# An antibody Fv against a Micromonosporaceae carrier domain

The starting design is an antibody Fv, with a heavy and a light variable domain, set against a carrier domain-containing protein from Micromonosporaceae. The target sequence may be just one domain of that protein. All structures and outcomes here are computed predictions, with nothing measured in a lab.

Target: MSIEVSHVLQVVLDAWERTLGIEGIHRDDNFFELGGDSITAIRMVPLISDATGADLGPMAVFDYPTPQGMAEGVVSLLESE

Starting design: VH: EVQLVESGGGLVQPGGSLRLSCAASGFTFGGDSIHWVRQAPGKGLEWVASISGSGRSTSYADSVKGRFTISADTSKNTAYLQMNSLRAEDTAVYYCARLPLTDVGGVAVLHMYWGQGTLVTVSS VL: DIQMTQSPSSLSASVGDRVTITCRASQSISRFLAWYQQKPGKAPKLLIYSASNLQSGVPSRFSGSRSGTDFTLTISSLQPEDFATYYCQQGYDKPLTFGQGTKVEIK

Predicted starting complex, target first:
Amino acid sequence: MSIEVSHVLQVVLDAWERTLGIEGIHRDDNFFELGGDSITAIRMVPLISDATGADLGPMAVFDYPTPQGMAEGVVSLLESE
Amino acid sequence: EVQLVESGGGLVQPGGSLRLSCAASGFTFGGDSIHWVRQAPGKGLEWVASISGSGRSTSYADSVKGRFTISADTSKNTAYLQMNSLRAEDTAVYYCARLPLTDVGGVAVLHMYWGQGTLVTVSS
Amino acid sequence: DIQMTQSPSSLSASVGDRVTITCRASQSISRFLAWYQQKPGKAPKLLIYSASNLQSGVPSRFSGSRSGTDFTLTISSLQPEDFATYYCQQGYDKPLTFGQGTKVEIK
């Protein structure tokens, strides 16, 4: 059974909205253009790691600066384990 | 090399206004935020305000909300702190700082890089 | 807001002494605690990042440790250049907060 990117995308969107304090984030929005910074990044990554089981590194938001990209990155990590 | 240079400090009477500038070089306001931290004479450090690199997210300490406004001009790579309705207790050295997130040997590094500070004195 | 309770506020010590400074966070801040040294007229200087990691160029006599929300800075053998004020700072959530500082003075 393959891991659904769309399911992980919803987890990512929820984590981003919680940490950035905004609603209606689009899958292609850039974390830093939305007003994210280093402080919000360090709080956001563990929320996604805890919810998905993926071991995201501390620099994940720089590697995957959009919700869609981050969701794909999470799925890739989970499938390679 | 990364540098932050504050300017605009000086002597002002209570109720007055000043605008501080923080000119950055060696990086652009991308994923970094710019912070203002102040230190009253003989006292500790107090975080005042921050602005995200995009300029879209601002935050303020309760002690300055409604009186201070942080802003950025990305074309000049400069952040500003507009200080209105100044009080004697606002007298301090004001530091500009950046707070990048970096990875050193798999360990997240999140700490401030400080400018030299600019003195604001609010006195009758 | 996250409060950082730093102790002691001052101490007197001699060159060669072991010095210990503590900070307690009012809630979890993970490992996102930094220790700074500040000398009069200067901006703070980073010593320790992420609770226990020594910044490049900082002497090995400085060390940091974490137990839950309790954080410790240790100077194993105090040197003349270490007489300064030390601050902890949490970088986990806004407003960013500092301990009130510890002034280390010559005995």

Residues are numbered sequentially along each chain, without an antibody numbering scheme. Binder residues are labeled heavy or light.

The Fv sits over a helical stretch of the target that includes Ser38, Ile39, Ile42 and Arg43. In CDR-H3, heavy Leu99 and Leu101 use their backbones to hydrogen-bond to target Ser38, and heavy Leu101 also rests against target Ile42, Met59 and Phe62. CDR-H2 lies along target Phe32, Glu33 and Gly35. On the other side, light Phe32 meets target Ile42, while in CDR-L3, light Asp93 and Lys94 form salt bridges with target Arg43 and Asp37, respectively.

Each mutant is built on and compared with the baseline, the best design up to that point.

## The flank of CDR-H3 and the CDR-L3 loop

Heavy Ala108Arg is predicted to bind worse. The small alanine lies against target Pro58, in a loop, and with arginine there the complex cannot be modelled reliably. A long, charged side chain may be a poor fit beside this nonpolar ring, but there are no dependable new contacts to check that against. The starting design remains the baseline.

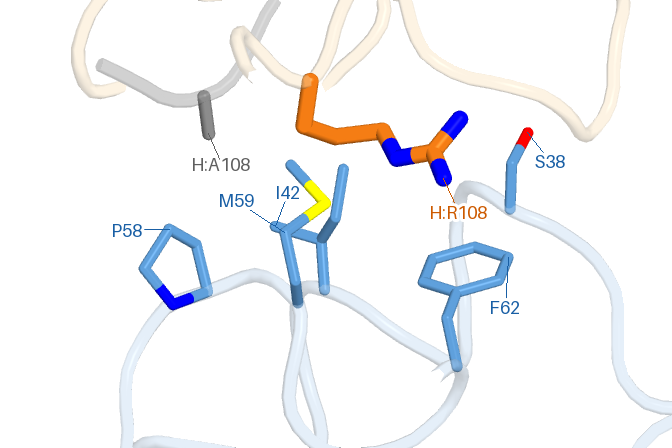
Heavy Ala108Arg near target Pro58 and Met59, with the old side chain in gray, the new one in orange and target residues in blue. In every panel, a dashed line is a polar contact in that particular model; some don't hold up in repeat predictions, and the text doesn't count them.

Light Asp93Gly + Lys94Arg is also expected to hurt. Arginine does what lysine did, pairing with target Asp37 and leaning on Ile39. Glycine, however, gives up the salt bridge to target Arg43 and only grazes that residue and Ile39. Across the interface, heavy Leu101 loses its backbone hydrogen bond to target Ser38. The missing charge pair is a plausible cause, though the replacements are not tested separately. Neither is kept.

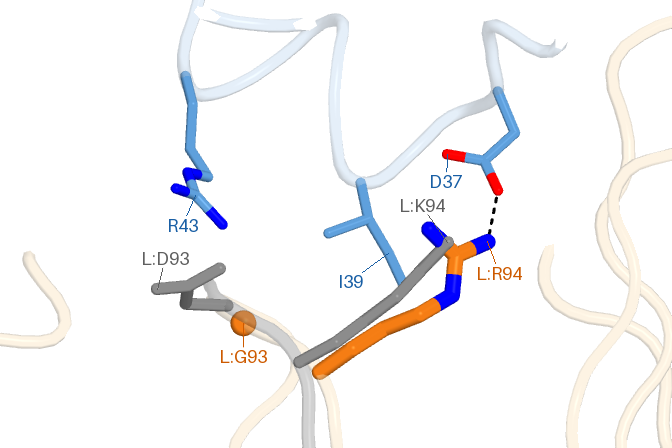
Light Asp93Gly + Lys94Arg, with target Asp37, Ile39 and Arg43.

Light Lys94Tyr is expected to enhance affinity. The salt bridge to target Asp37 becomes a hydrogen bond, and contact with Ile39 continues, although heavy Leu110 slips off target Ser38. Tyrosine probably suits a spot where an acid and a hydrophobic residue lie close together, offering a hydroxyl to one and a broad, rigid ring to the other. A salt bridge is not automatically the best choice, since charged groups pay heavily for shedding water. This mutant becomes the baseline.

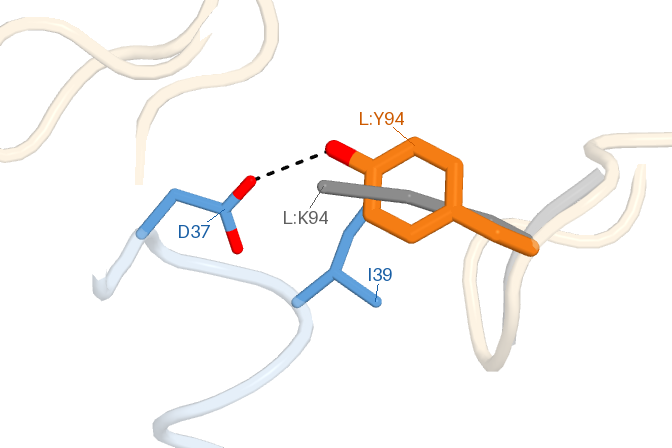
Light Lys94Tyr beside target Asp37 and Ile39.

## CDR-H1 and CDR-L1

Heavy Gly30Ser + light Phe32Tyr is predicted to bind better. Heavy position 30 only brushes target Phe32 with either residue, and the light-chain ring stays against target Ile42. The new contact is elsewhere, between heavy Leu101 and target Pro58. Serine may restrain a flexible loop, or tyrosine may subtly adjust the packing, but the contacts do not say which matters. Both replacements join the baseline.

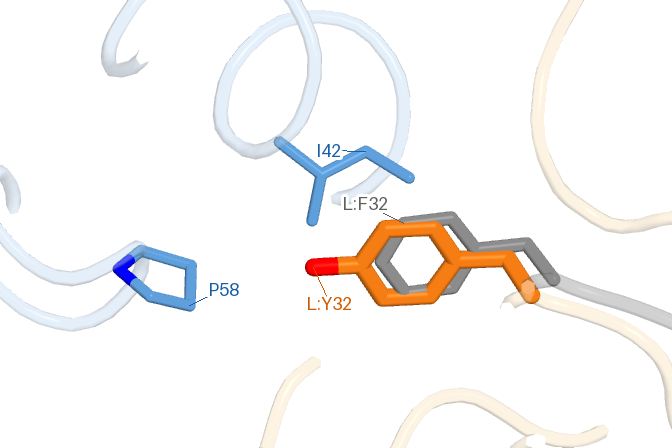
Light Phe32Tyr, with target Ile42 and Pro58.

For heavy Ser33Asn, the predicted effect is strongly negative. Asparagine lies against target Asp37 just as serine did, but neighboring CDR-H2 rearranges its contacts. Heavy Ser52 leaves target Gly35, heavy Ser54 loses its packing against target Glu33, and heavy Arg56 trades target Leu34 for Glu33. A new hydrogen bond from heavy Ser57 to the backbone of target Gly35 does not make up the difference. The likely lesson is that this position has little spare room, so even a modestly larger side chain disturbs its neighbors. Serine stays.

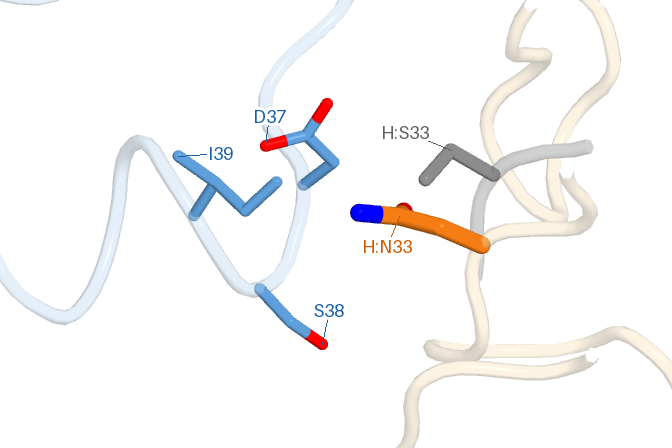
Heavy Ser33Asn, with target Asp37, Ser38 and Ile39.

## CDR-L3 and the target's Asp37 and Ile39

Light Tyr94Asp is expected to reduce affinity sharply. The hydrogen bond to target Asp37 disappears, the short side chain hardly reaches Ile39, and neighboring light Asp93 loses its packing against target Arg43. Aspartate probably fails on both sides of this spot, bringing a negative charge toward another while leaving a hydrophobic surface uncovered. The baseline keeps its tyrosine.

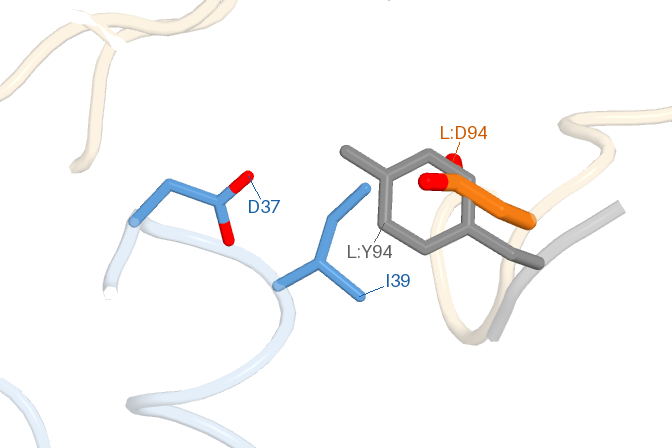
Light Tyr94Asp, with target Asp37 and Ile39.

Light Gly91Leu is expected to help. Despite its size, leucine makes only glancing contact with target Ile39 and Ile42, as glycine did. Nearby, light Tyr94 now rests against target Asp37 as well as hydrogen-bonding to it, while heavy Leu101 loses its contact with target Pro58. The benefit may be indirect, with leucine filling space or steadying CDR-L3 so that the tyrosine sits better. It is carried into the baseline.

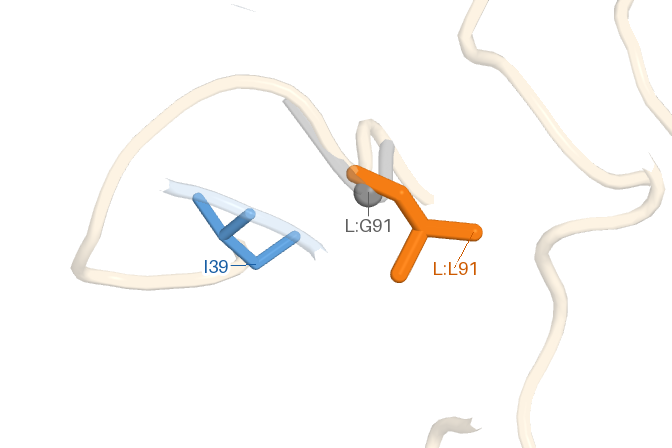
Light Gly91Leu near target Ile39.

Heavy Asp103Gly + light Tyr94Lys is predicted to bind worse. Glycine gives up most of the contact that aspartate made with target Met59. Lysine restores the original salt bridge to target Asp37 and still meets Ile39, but lacks the tyrosine's packing against Asp37. The result agrees with the earlier preference for tyrosine over lysine, so it cannot tell us whether heavy Asp103 matters in its own right. The baseline is unchanged.

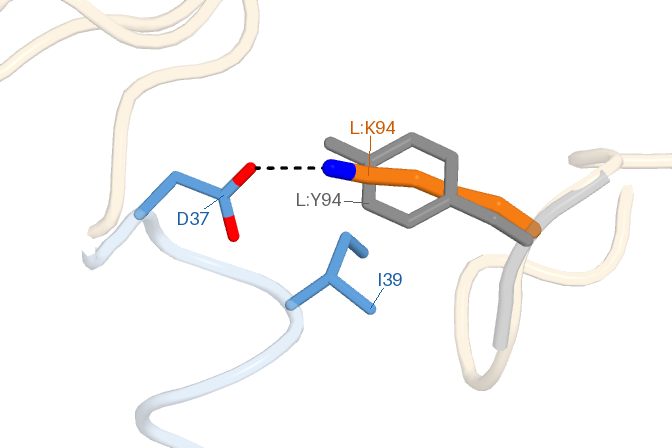
Light Tyr94Lys, with target Asp37 and Ile39.

## CDR-H3 and the hydrophobic patch

Heavy Leu101Val + light Tyr94Phe is predicted to bind much worse, and the model finds no trustworthy placement for the Fv. In the baseline, heavy Leu101 spans target Ser38, Ile42, Met59 and Phe62. Valine is shorter and branches closer to the backbone, so it may not reach across that patch. Phenylalanine, meanwhile, lacks the hydroxyl that bonds to target Asp37. Either loss could be responsible, and both replacements are dropped.

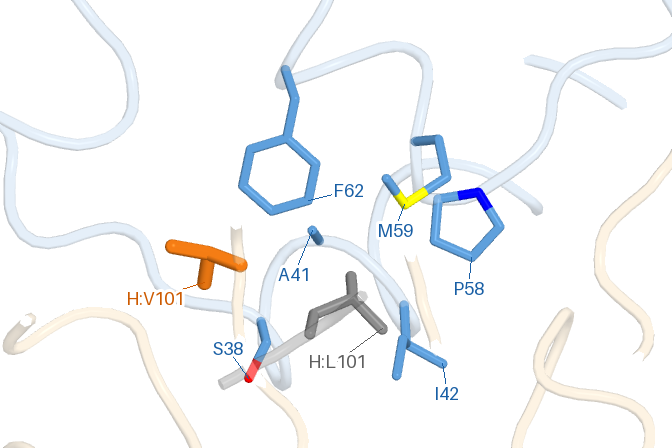
Heavy Leu101Val, with target Ser38, Ile42, Met59 and Phe62.

Heavy Ser54Asp + Leu101Gln is likewise expected to hurt badly, again leaving the binding geometry uncertain. Glutamine would put a polar amide into the largely nonpolar patch that leucine covers. Aspartate would bring a negative charge near target Glu33, replacing a serine that hydrogen-bonds to the backbone of target Phe32. The baseline stands. Both mutants lacking heavy Leu101 fare poorly, which suggests that it is an anchor, but each carries another replacement that could explain the result.

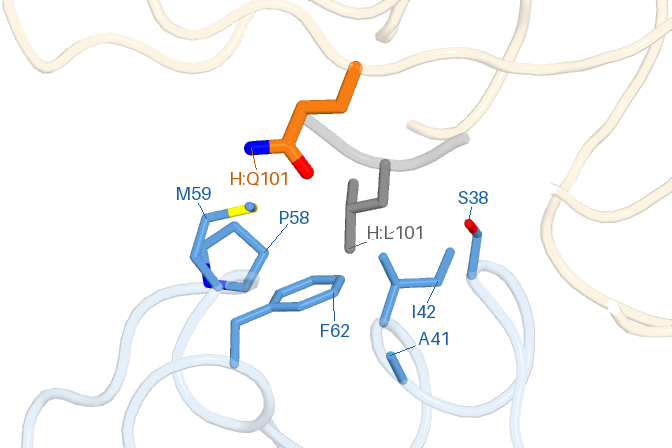
Heavy Leu101Gln, laid onto the earlier design's pose, with target Ser38, Ile42, Met59 and Phe62.

## Around the rim: CDR-H1, CDR-L1 and CDR-H2

Heavy Ile34Met + light Tyr32Phe is predicted to bind about as well as the baseline. Heavy position 34 has no consistent contact with the target in either form, and phenylalanine covers target Ile42 as tyrosine does. Unless the replacements offset each other, the hydroxyl at light position 32 adds little. That hints at a role for heavy Gly30Ser in the earlier gain, without isolating it. Neither replacement is adopted.

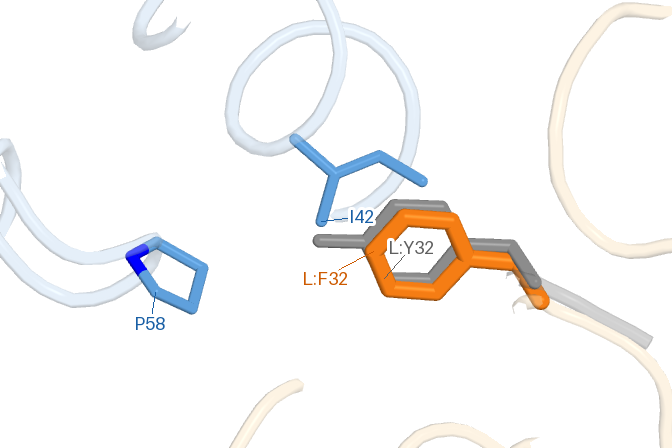
Light Tyr32Phe, with target Ile42 and Pro58.

For heavy Gly31Ser + Ser57Gly, the predicted effect is neutral. Heavy Gly31 only skims target Phe32, Asp37 and Ser38, whereas serine settles against Phe32. At heavy position 57, removing the side chain loosens the contact with target Gly35. A gain and a loss may cancel, or both contacts may be unimportant. The baseline stays as it is.

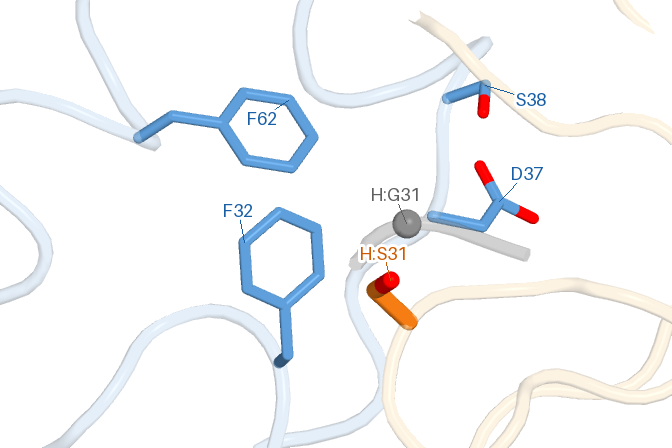
Heavy Gly31Ser, with target Phe32, Asp37, Ser38 and Phe62.

Light Tyr32His + Asp93Gly is expected to reduce affinity greatly. Histidine, smaller and more polar than tyrosine or phenylalanine, scarcely meets target Ile42, and glycine again forfeits the salt bridge to target Arg43. The Fv shifts on the target, and heavy Leu99 loses its backbone hydrogen bond to target Ser38. Both mutants carrying light Asp93Gly lose a CDR-H3 bond to that serine, so the charge pair may help hold the whole Fv in register, although histidine could share the blame here. The mutant is set aside.

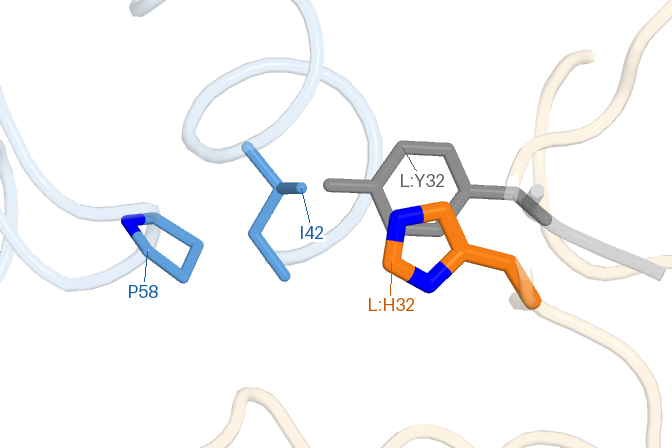
Light Tyr32His, with target Ile42 and Pro58.

Heavy Ser52Asn is expected to leave affinity about the same. Asparagine keeps serine's contact with target Gly35 and adds hydrogen bonds to the backbone of target Phe32, Gly35 and Gly36. Heavy Arg56 also comes to rest on target Gly35, while light Asp93 loses its packing against target Arg43. An amide suits exposed backbone, but its new bonds may merely replace bonds to water, so a richer set of contacts need not mean a better design. Serine is retained.

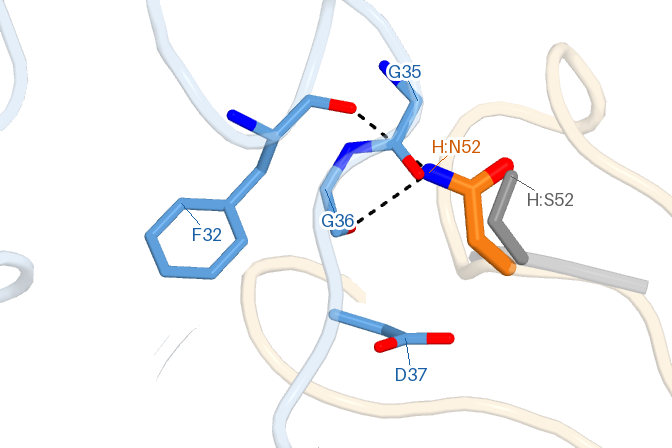
Heavy Ser52Asn, with target Phe32, Gly35, Gly36 and Asp37.

Heavy Gly31Phe is predicted to make no real difference. Where glycine only grazed the target, the new ring lies against target Phe32 and Phe62. Aromatic packing looks attractive, and the contacts do not explain why it brings no gain. Together with the serine mutant, this suggests a tolerant position. The replacement is not kept.

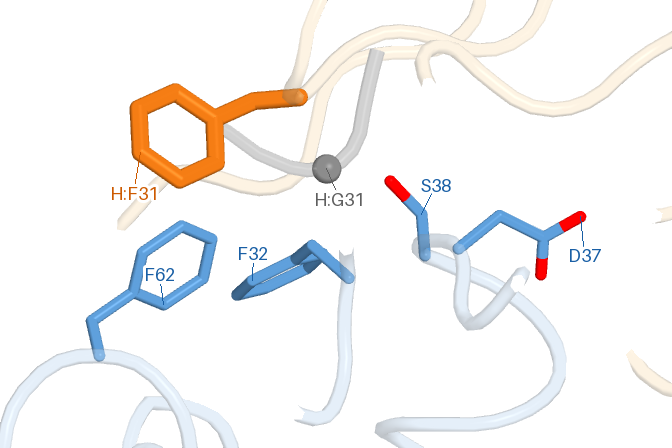
Heavy Gly31Phe, with target Phe32, Asp37, Ser38 and Phe62.

## The whole interface

The best design overall is the baseline reached with light Gly91Leu. It carries heavy Gly30Ser + light Phe32Tyr + light Gly91Leu + light Lys94Tyr. It is predicted to bind far better than the starting design, and its interface is modelled with confidence.

Final design: VH: EVQLVESGGGLVQPGGSLRLSCAASGFTFSGDSIHWVRQAPGKGLEWVASISGSGRSTSYADSVKGRFTISADTSKNTAYLQMNSLRAEDTAVYYCARLPLTDVGGVAVLHMYWGQGTLVTVSS VL: DIQMTQSPSSLSASVGDRVTITCRASQSISRYLAWYQQKPGKAPKLLIYSASNLQSGVPSRFSGSRSGTDFTLTISSLQPEDFATYYCQQLYDYPLTFGQGTKVEIK

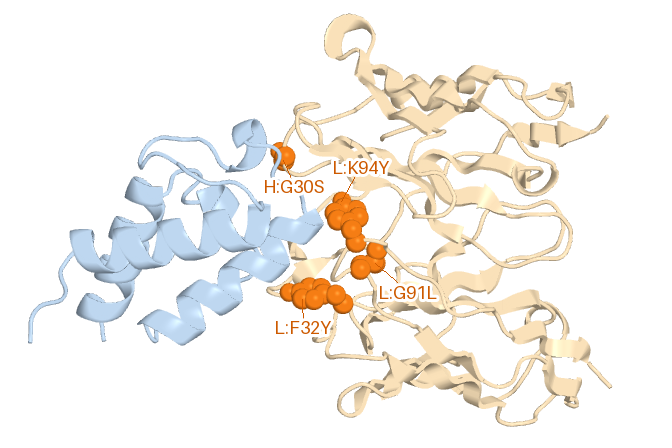
The whole final complex, with the target in pale blue, the binder in pale orange and the side chains that differ from the start as orange spheres.

The predictions favor a binder that covers the target's hydrophobic surface while satisfying the polar residues beside it. Heavy Leu101 spans target Ile42, Met59 and Phe62, and the backbones of heavy Leu99 and Leu101 bond to target Ser38. On the light chain, the favored residues are tyrosine at position 94 for target Asp37 and Ile39, aspartate at 93 for target Arg43, tyrosine or phenylalanine at 32 for target Ile42, and leucine at 91, apparently as support for the loop. Small side chains are favored at heavy positions 33 and 108, while heavy positions 31 and 52 accept larger ones without a predicted gain.

The clearest things to avoid are an acid at light position 94, asparagine at heavy 33 and arginine at heavy 108. On the less certain evidence of paired replacements, the predictions also disfavor shortening heavy Leu101 or making it polar, putting an acid at heavy 54 or histidine at light 32, and removing the charge of light Asp93.